# Engineering a nanobody against a DUF3791 protein

The target is a DUF3791 domain-containing protein from Coriobacteriia.

Target sequence: MGFLTGWCNEQTGCEGDYMAQSKNDAIFFVVWLLNHVAREWGKSTAETYRLLESVDIVSGYLYPSYDVLHAMGREALVEDVTLLARKRGLSV

Starting nanobody, numbered sequentially along the chain: AVQLQASGGGFVQPGGSLRLSCAASGFTKEYYLSGWFRQAPGKEREFVSYIRTSVDSTYYADSVKGRFTISRDNSKNTVYLQMNSLRAEDTATYYCAKVLQDDSGPYYSYKSYWGQGTQVTVSS

Structure prediction before any mutation:
């Protein structure tokens, strides 16, 4: 229907499916968030990436949900990623 | 298939109130996060509020803090946005979104889903 062109959930560029209109924006968001999580955990960004990706948080959560997550506040996001990491078995 | 329906929009004068509902169907897993977003014509979609299931925590954009309240019922299928003290700048199409577990992921990957919008118009 008409929503498929503006906020559609199908092949025609819906918000859930078209949120990657700028791949650079999603990459910038993820790098930005990783740096803040790393600071909170007292770890390097590289180690933080390896930990999060060992339980698929970067590829399985941050990128697929970018259109929702990038609009959230930094402190809320850092808390959210930390809670999910712990739920998936990381000691952070 | 997962479907979200946002409802409860309408026309209201400044200072008025509306309550939006986000009903969900077609999913068998509990959502991780649910939120409200809005988009005025010619503007980018902006965050309004969200609620998480794991810690029952809520968050609000500064522009709506103190005026809007997000809540959910215990059935976990419906999320509400109570909007009080509405202003002209709150005029927008309001969308609900949920982040749900994607059954295809090895670590229960998540995917975002969006509902159709409901129009809120605040005008004197």
């Amino acid at each position: 229907m008409g929503f498929l062109t503006g906020w559609c959930n199908e092949q025609t560029g819906c918000e859930g499916d078209y949120m990657a209109q700028s791949k650079n924006d999603a990459i910038f968001f993820v790098v930005w968030l990783l740096n803040h999580v790393a600071r909170e955990w007292g770890k390097s960004t590289a180690e933080t990436y390896r930990l999060l990706e060992s339980v698929d948080i970067v590829s399985g959560y941050l990128y697929p949900s970018y259109d929702v997550l990038h609009a959230m506040g930094r402190e809320a996001l850092v808390e959210d990623v930390t809670l999910l990491a712990r739920k998936r078995g990381l000691s952070v | 298939a997962v479907q979200l329906q946002a409802s409860g929009g309408g026309f209201v004068q400044p200072g008025g109130s509306l309550r939006l509902s986000c009903a969900a169907s077609g999913f068998t897993k509990e959502y991780y996060l649910s939120g409200w977003f809005r988009q005025a014509p010619g503007k980018e979609r902006e965050f309004v509020s969200y609620i998480r299931t794991s810690v029952d925590s809520t968050y609000y954009a500064d522009s709506v803090k103190g005026r809007f309240t997000i809540s959910r019922d215990n059935s976990k299928n419906t999320v509400y946005l109570q909007m009080n003290s509405l202003r002209a700048e709150d005029t927008a199409t309001y969308y609900c979104a949920k982040v749900l577990q994607d059954d295809s992921g090895p670590y229960y990957s998540y995917k975002s889903y969006w509902g159709q919008g409901t129009q809120v118009t605040v005008s004197s």

Every structure and binding outcome here is computed, and none is measured.

## Mutant 1

The nanobody's serine 54 changes to aspartate in CDR2, and glutamine 101 to glutamate in CDR3. Neither original residue touches the target consistently. If both changes are made, binding is predicted to be better, and this mutant becomes the current lead. Asp54 rests against target Lys87, while Glu101 makes no lasting contact. Charge attraction may help, though neither change is tested alone.

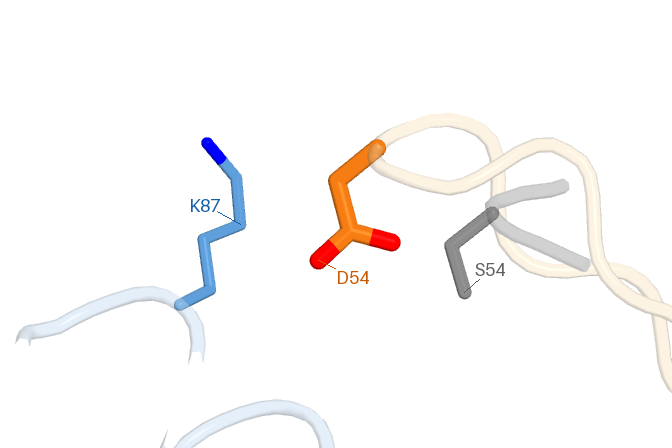
Serine 54 to aspartate beside target Lys87, with the old side chain gray, the new one orange and the target blue. In every panel, a dashed line is a polar contact in that particular model; some don't hold up in repeat predictions, and the text doesn't count them.

## Mutant 2

In CDR3, valine 99 changes to isoleucine and aspartate 102 to arginine. Val99 touches target Tyr61, Ser65 and Val68; Asp102 has no regular partner. Binding is computed to be stronger than the current lead's, and both changes are kept. Ile99 additionally reaches target Leu69, while Arg102 stays free. The extra carbon may fill this largely hydrophobic patch better.

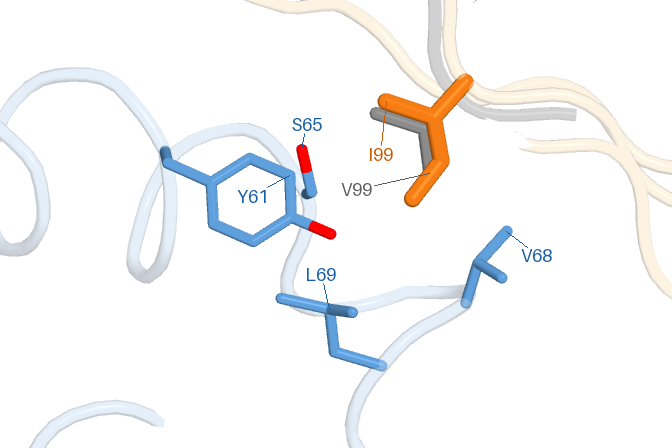
Valine 99 to isoleucine among target Tyr61, Ser65, Val68 and Leu69.

## Mutant 3

Isoleucine 99, in that patch, returns to valine, and tyrosine 110 changes to valine. In CDR3, Tyr110 lies against target Tyr61 and hydrogen-bonds to Arg88 and the Gly60 backbone. The predicted verdict is a roughly equivalent binder, so the lead stands. Both hydrogen bonds and the Leu69 contact disappear, perhaps offset by a new salt bridge from Asp54 to target Lys87.

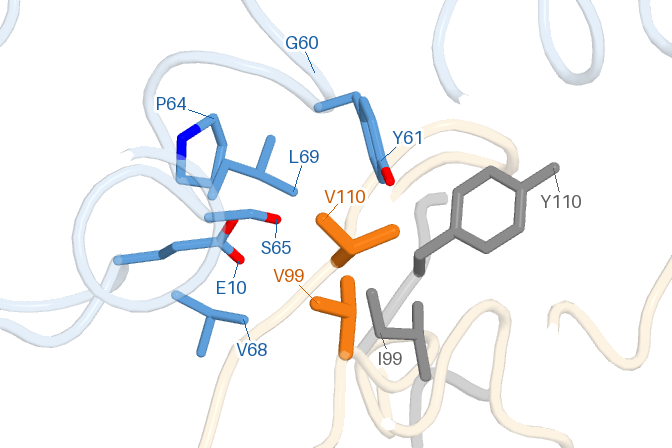
Tyrosine 110 to valine and isoleucine 99 to valine, near target Gly60, Tyr61 and Leu69.

## Mutant 4

Arginine 52 changes to valine, serine 57 to leucine and tyrosine 108 to leucine. In CDR2, Arg52 forms a salt bridge with target Asp80, and Ser57 grazes Leu83; in CDR3, Tyr108 meets target Arg88. With these changes, predicted binding weakens sharply. The nanobody shifts, bringing Leu57 to target Tyr49 and Leu108 to target Phe29 and Trp32. Losing the salt bridge plausibly unseats it.

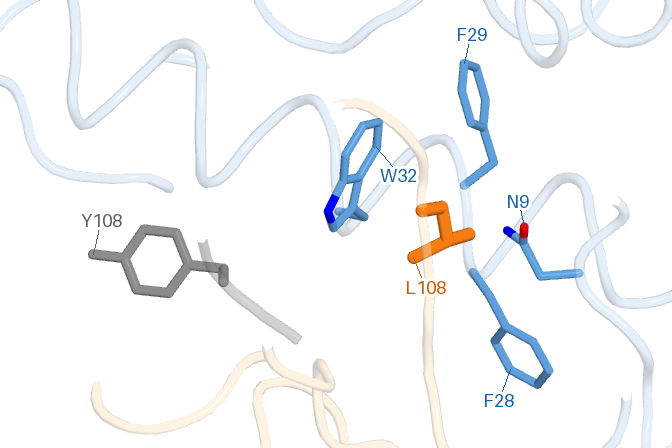
Tyrosine 108 to leucine near target Phe29 and Trp32, overlaid in the new pose.

## Mutant 5

In CDR3, tyrosine 107 changes to arginine and serine 112 to tyrosine. The originals touch target Asp56 and Val68, respectively. The modelled effect on binding is a decrease. The pose moves, Arg107 only brushes Asp56, and Tyr112 meets target Cys14, Asp67 and Val68. A ring may be too bulky for the serine's place.

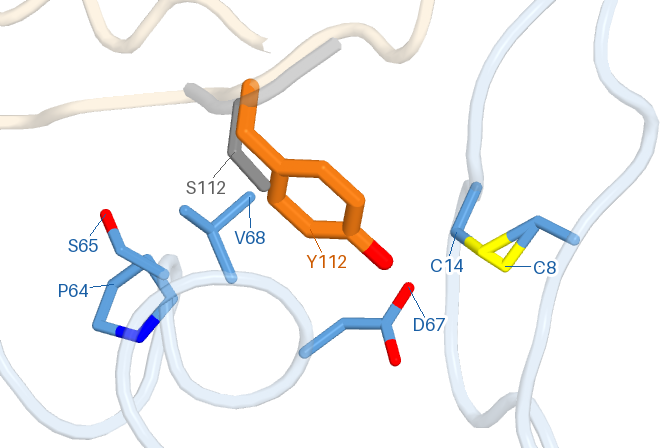
Serine 112 to tyrosine near target Cys14, Asp67 and Val68, overlaid in the new pose.

## Mutant 6

Tyrosine 32 changes to tryptophan, and serine 112, beside target Val68, to aspartate. In CDR1, Tyr32 contacts target Tyr61 and Leu84 and hydrogen-bonds to Asp80. When this pair is tried, binding drops, according to the model. Trp32 lacks the Asp80 bond. Asp112 gains hydrogen bonds to the target backbone but sits near the negative Asp67. Either the lost bond or repulsion could be responsible.

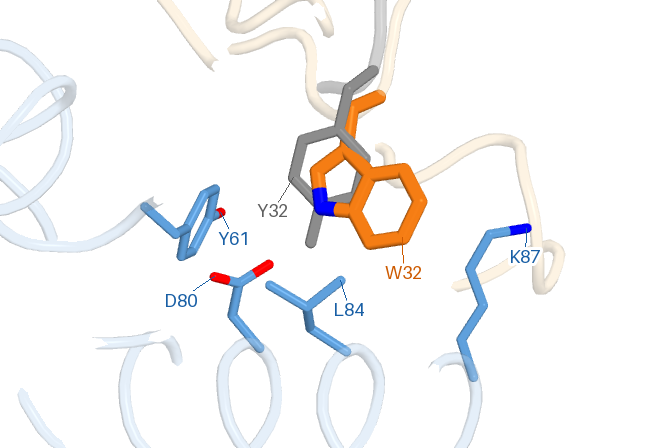
Tyrosine 32 to tryptophan among target Tyr61, Asp80, Leu84 and Lys87.

## Mutant 7

Aspartate 54 changes to glutamine, isoleucine 99 to leucine and tyrosine 108 to tryptophan. The originals meet the target's Lys87, hydrophobic patch and Arg88, respectively. If all three are made, binding is expected to be much poorer. Gln54 and Trp108 gain hydrogen bonds, but the pose shifts, Leu99 misses target Leu69, and three nanobody aromatics lose contacts. The disturbed packing may outweigh the new bonds.

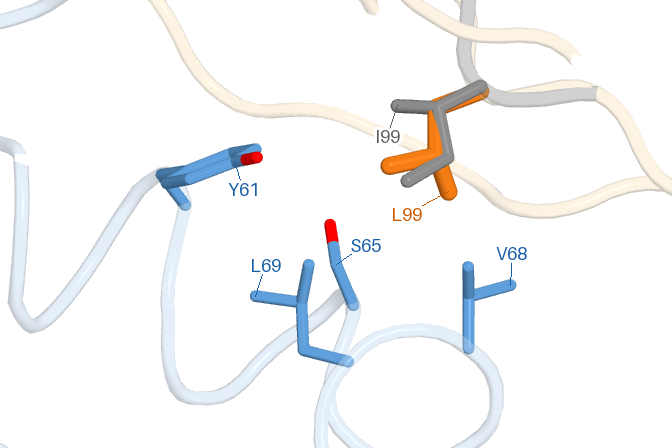
Isoleucine 99 to leucine near target Tyr61, Val68 and Leu69, overlaid in the new pose.

## Mutant 8

Tyrosine 59 changes to arginine and serine 112 to leucine. In CDR2, Tyr59 lies across target Glu75, Ala76 and Glu79; Ser112 touches target Val68. This mutant's computed binding is far weaker than the current lead's. No reliable bound arrangement emerges, so contacts cannot explain the loss.

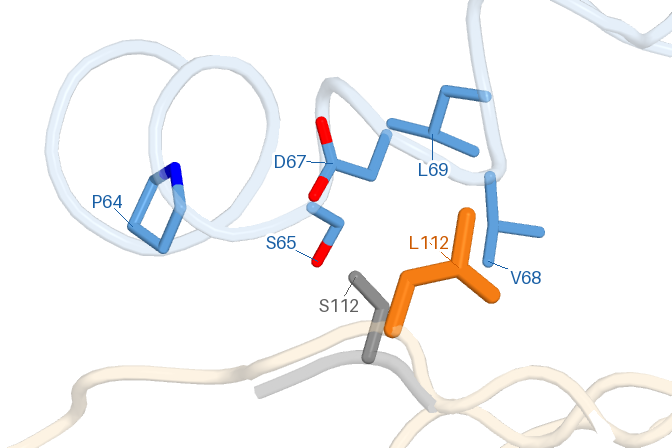
Serine 112 to leucine near target Asp67 and Val68, overlaid in the lead's pose.

## Mutant 9

Tyrosine 32, hydrogen-bonded to target Asp80, changes to phenylalanine, and aspartate 54, against target Lys87, to threonine. The predicted verdict is a severely impaired binder. Phe32 keeps its ring contacts but has no hydroxyl for Asp80, and Thr54 meets Lys87 without a complementary charge. Packing alone appears insufficient at one or both positions.

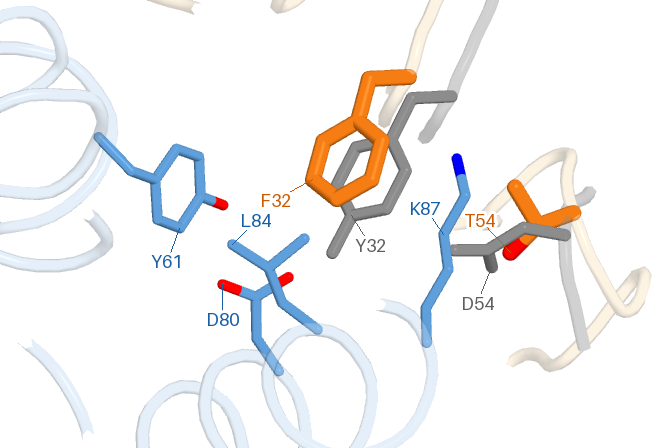
Tyrosine 32 to phenylalanine and aspartate 54 to threonine, near target Asp80 and Lys87.

## Mutant 10

Arginine 52, paired with target Asp80, changes to valine, and alanine 97, a CDR3 residue against target Val68, to tyrosine. With this pair, modelled binding weakens greatly. Tyr97 reaches target Met72, but Val52 scarcely meets Asp80. As in mutant 4, the missing salt bridge is a likely cause, though the bulk of Tyr97 may contribute.

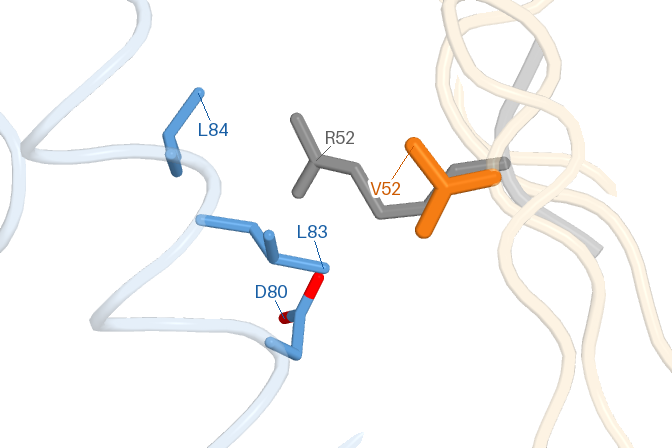
Arginine 52 to valine beside target Asp80, Leu83 and Leu84.

## Mutant 11

Tyrosine 107, on target Asp56, changes to phenylalanine, and serine 112, on target Val68, to arginine. The predicted effect on binding is a large decrease. The nanobody cannot be placed with confidence, leaving no contacts to interpret. Crowding at position 112 would fit mutants 5 and 8 as well.

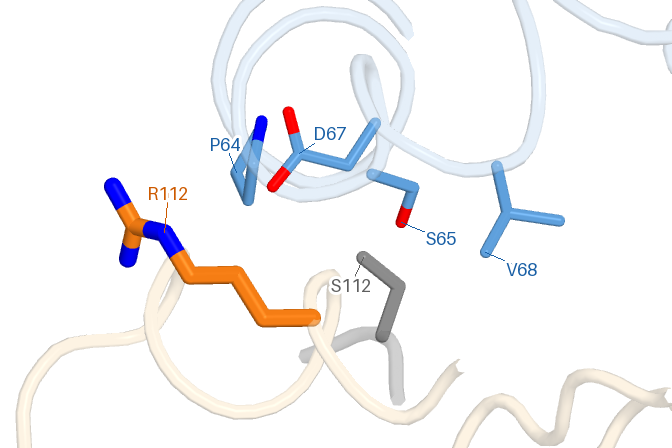
Serine 112 to arginine near target Asp67 and Val68, overlaid in the lead's pose.

## Mutant 12

Tyrosine 108, against target Arg88, changes to aspartate, and serine 112, against target Val68, to valine. When these are tried, binding falls steeply in the model. Asp108 trades packing on Arg88 for a backbone hydrogen bond. Val112 adds target Ser65, but Ala97 and Ile99 lose target Val68 and Leu69, respectively. Even modest bulk at 112 may loosen the neighbouring packing.

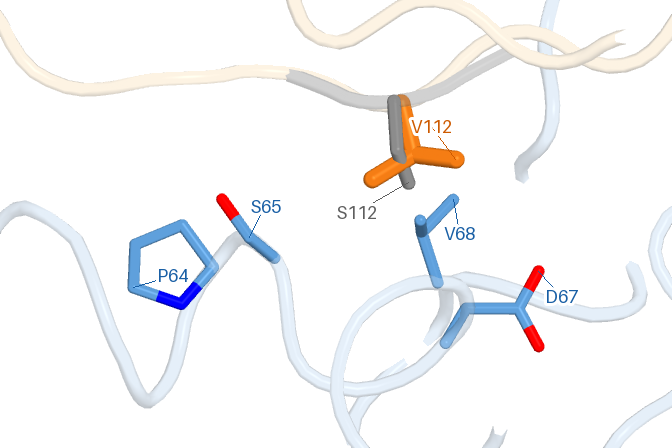
Serine 112 to valine near target Ser65 and Val68, overlaid in the new pose.

## Mutant 13

Leucine 33 changes to isoleucine in CDR1, and serine 57 to asparagine. Leu33 only skims target Tyr61 and Asp80, and Ser57 target Leu83. If both are changed, binding is predicted to be far poorer. Ile33 settles on Tyr61, but the nanobody moves, and Tyr108 and Tyr110 lose their hold on target Arg88. Lightly touching residues may still help set the pose.

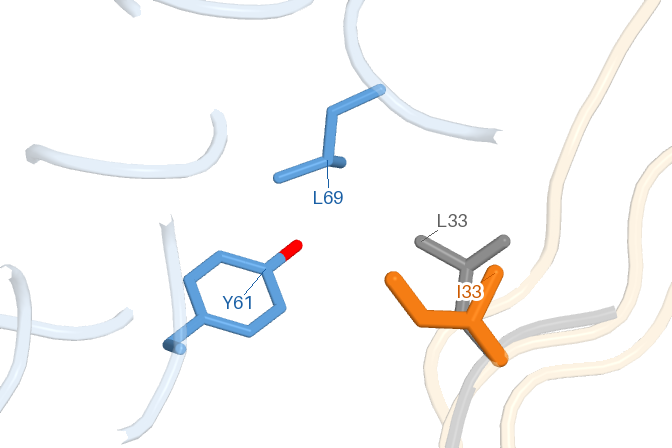
Leucine 33 to isoleucine near target Tyr61 and Leu69, overlaid in the new pose.

## Mutant 14

In CDR3, proline 106 changes to glycine and tyrosine 107 to serine. Pro106 has no stable contact; Tyr107 touches target Asp56. Computed binding is about on par with that of the current lead, which stays. Gly106 remains free, Ser107 only grazes Asp56, and Asp54 gains a salt bridge to target Lys87. The ring at 107 seems dispensable.

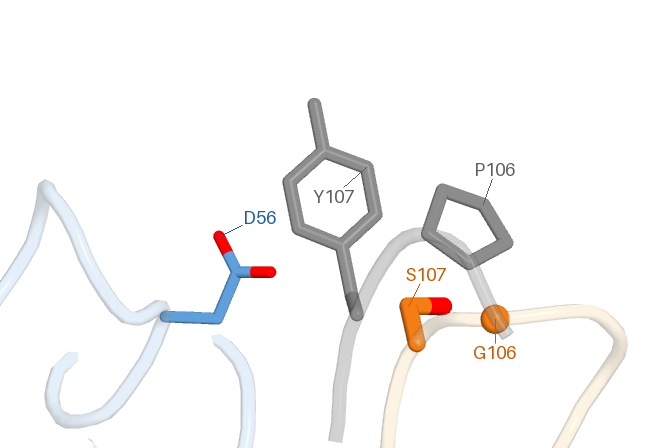
Tyrosine 107 to serine and proline 106 to glycine, with target Asp56.

## Mutant 15

Tyrosine 50 changes to arginine and alanine 97 to valine. In CDR2, Tyr50 spans target Met72, Ala76 and Asp80; Ala97 touches target Val68. The model's verdict is an impaired binder. Val97 keeps Val68, but Arg50 retains only Met72. Despite the nearby acid, this surface seems to suit a broad ring better than a flexible positive side chain.

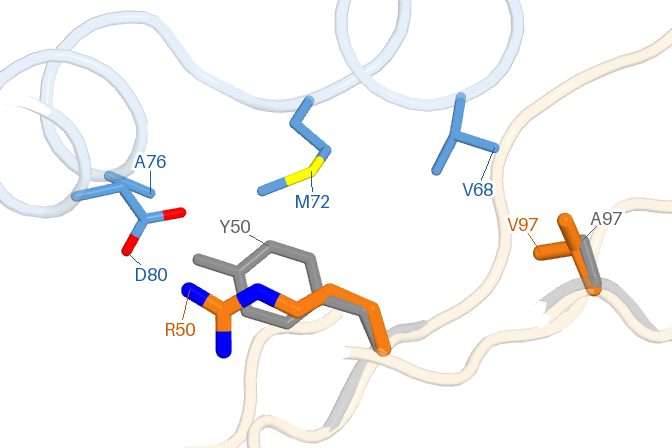
Tyrosine 50 to arginine and alanine 97 to valine near target Val68, Met72, Ala76 and Asp80, overlaid in the new pose.

## Mutant 16

In CDR3, aspartate 103 changes to arginine, proline 106 to glycine and tyrosine 108 to isoleucine. Only Tyr108 has a regular partner, target Arg88. With these changes, predicted binding improves, and all three enter the current lead. Ile108 hardly reaches Arg88, and Arg103 approaches the similarly charged target Lys87, so their contacts do not explain the gain. A salt bridge from Asp54 to Lys87 may help, but it also appears in mutants that do not improve.

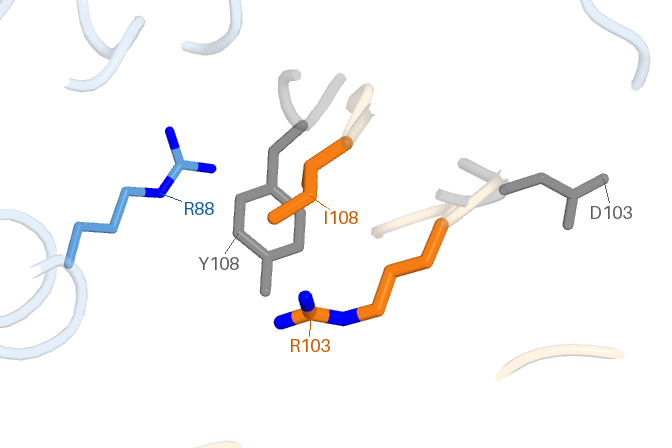
Tyrosine 108 to isoleucine and aspartate 103 to arginine with target Arg88, overlaid in the new pose.

## Mutant 17

Leucine 33 changes to arginine and tyrosine 50 to histidine. Leu33 brushes target Tyr61, Met72 and Asp80, while Tyr50 covers target Met72, Ala76 and Asp80 and hydrogen-bonds to the Ala76 backbone. The computed effect on binding is a large decrease. Arg33 forms a salt bridge with Asp80, but His50 keeps only Met72, and framework Trp114 loses contacts with target Asp67 and Ala71. The new bridge apparently cannot repay these losses.

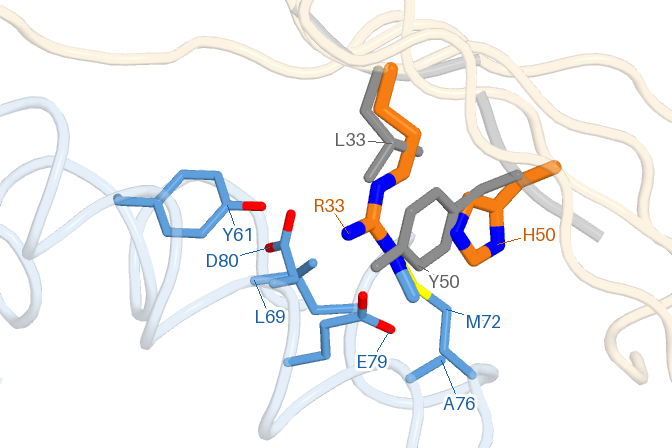
Tyrosine 50 to histidine and leucine 33 to arginine, near target Met72, Ala76 and Asp80.

## Mutant 18

Lysine 29 changes to arginine, glutamate 30 to aspartate and isoleucine 108 to tyrosine. The two CDR1 residues lack lasting contacts; Ile108 grazes target Arg88. When these are tried, modelled binding holds roughly steady, and the lead is unchanged. Arg29 and Asp30 stay free. Tyr108 and Glu101 both engage Arg88, so those contacts may add little by themselves.

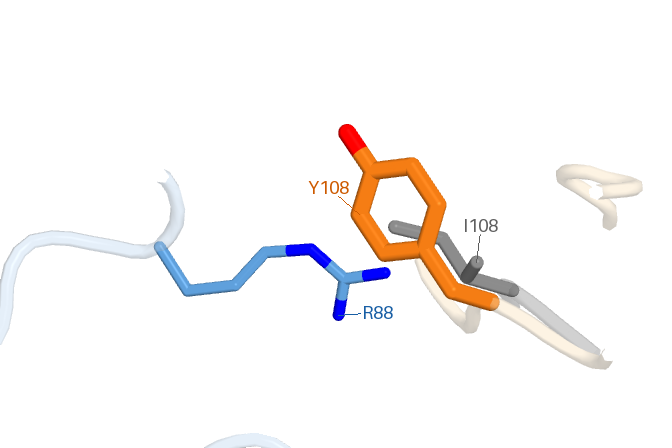
Isoleucine 108 to tyrosine beside target Arg88, overlaid in the new pose.

## Mutant 19

Valine 55 changes to glycine in CDR2, and isoleucine 108 to tyrosine. The originals lightly touch target Leu83 and Arg88, respectively. If both changes are made, binding is predicted to be better, and both are kept. Tyr108 rests on Arg88, Glu101 forms a salt bridge with it, and Gly55 has no regular contact. Mutant 18 gains the same Arg88 contacts without improving, which suggests that glycine contributes, perhaps by relaxing the loop.

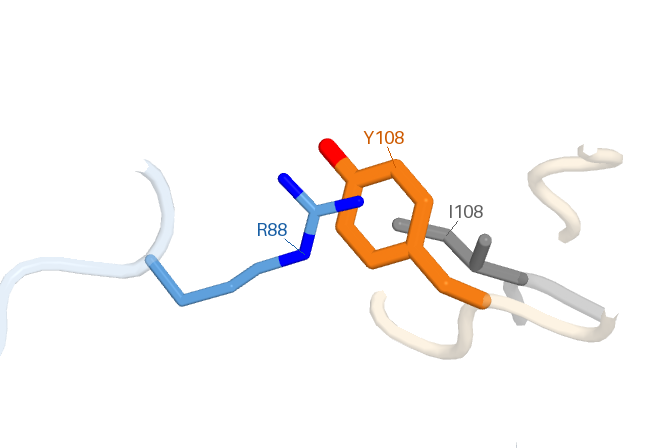
Isoleucine 108 to tyrosine beside target Arg88.

## What the target wants

Mutant 19 is the best design overall and is predicted to bind far better than the starting nanobody. It carries the new residues Asp54, Gly55, Ile99, Glu101, Arg102, Arg103 and Gly106.

Final sequence: AVQLQASGGGFVQPGGSLRLSCAASGFTKEYYLSGWFRQAPGKEREFVSYIRTDGDSTYYADSVKGRFTISRDNSKNTVYLQMNSLRAEDTATYYCAKILERRSGGYYSYKSYWGQGTQVTVSS

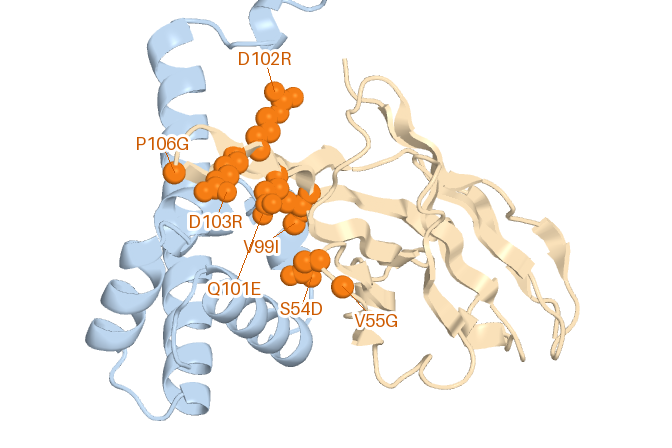
The final complex, with the target pale blue, the nanobody pale orange and side chains that differ from the start as orange spheres.

The predictions favor hydrophobic and aromatic cover for the target surface from Tyr61 to Ala76, supplied by nanobody Phe37, Phe47, Tyr50, Tyr59, Ala97, Ile99 and Trp114. They also favor specific polar partners for the target's charges: the Tyr32 hydroxyl and Arg52 for target Asp80, an acid at 54 for target Lys87 and, less certainly, Glu101, Tyr108 and Tyr110 for target Arg88.

They favor a small serine at nanobody position 112, where every mutant with a larger residue fares worse, while positions 106 and 107 appear more tolerant. They argue against removing either polar partner of Asp80, or replacing the nanobody's Tyr50 or Leu33. Because the changes are always tested in groups, each single-position preference remains an inference.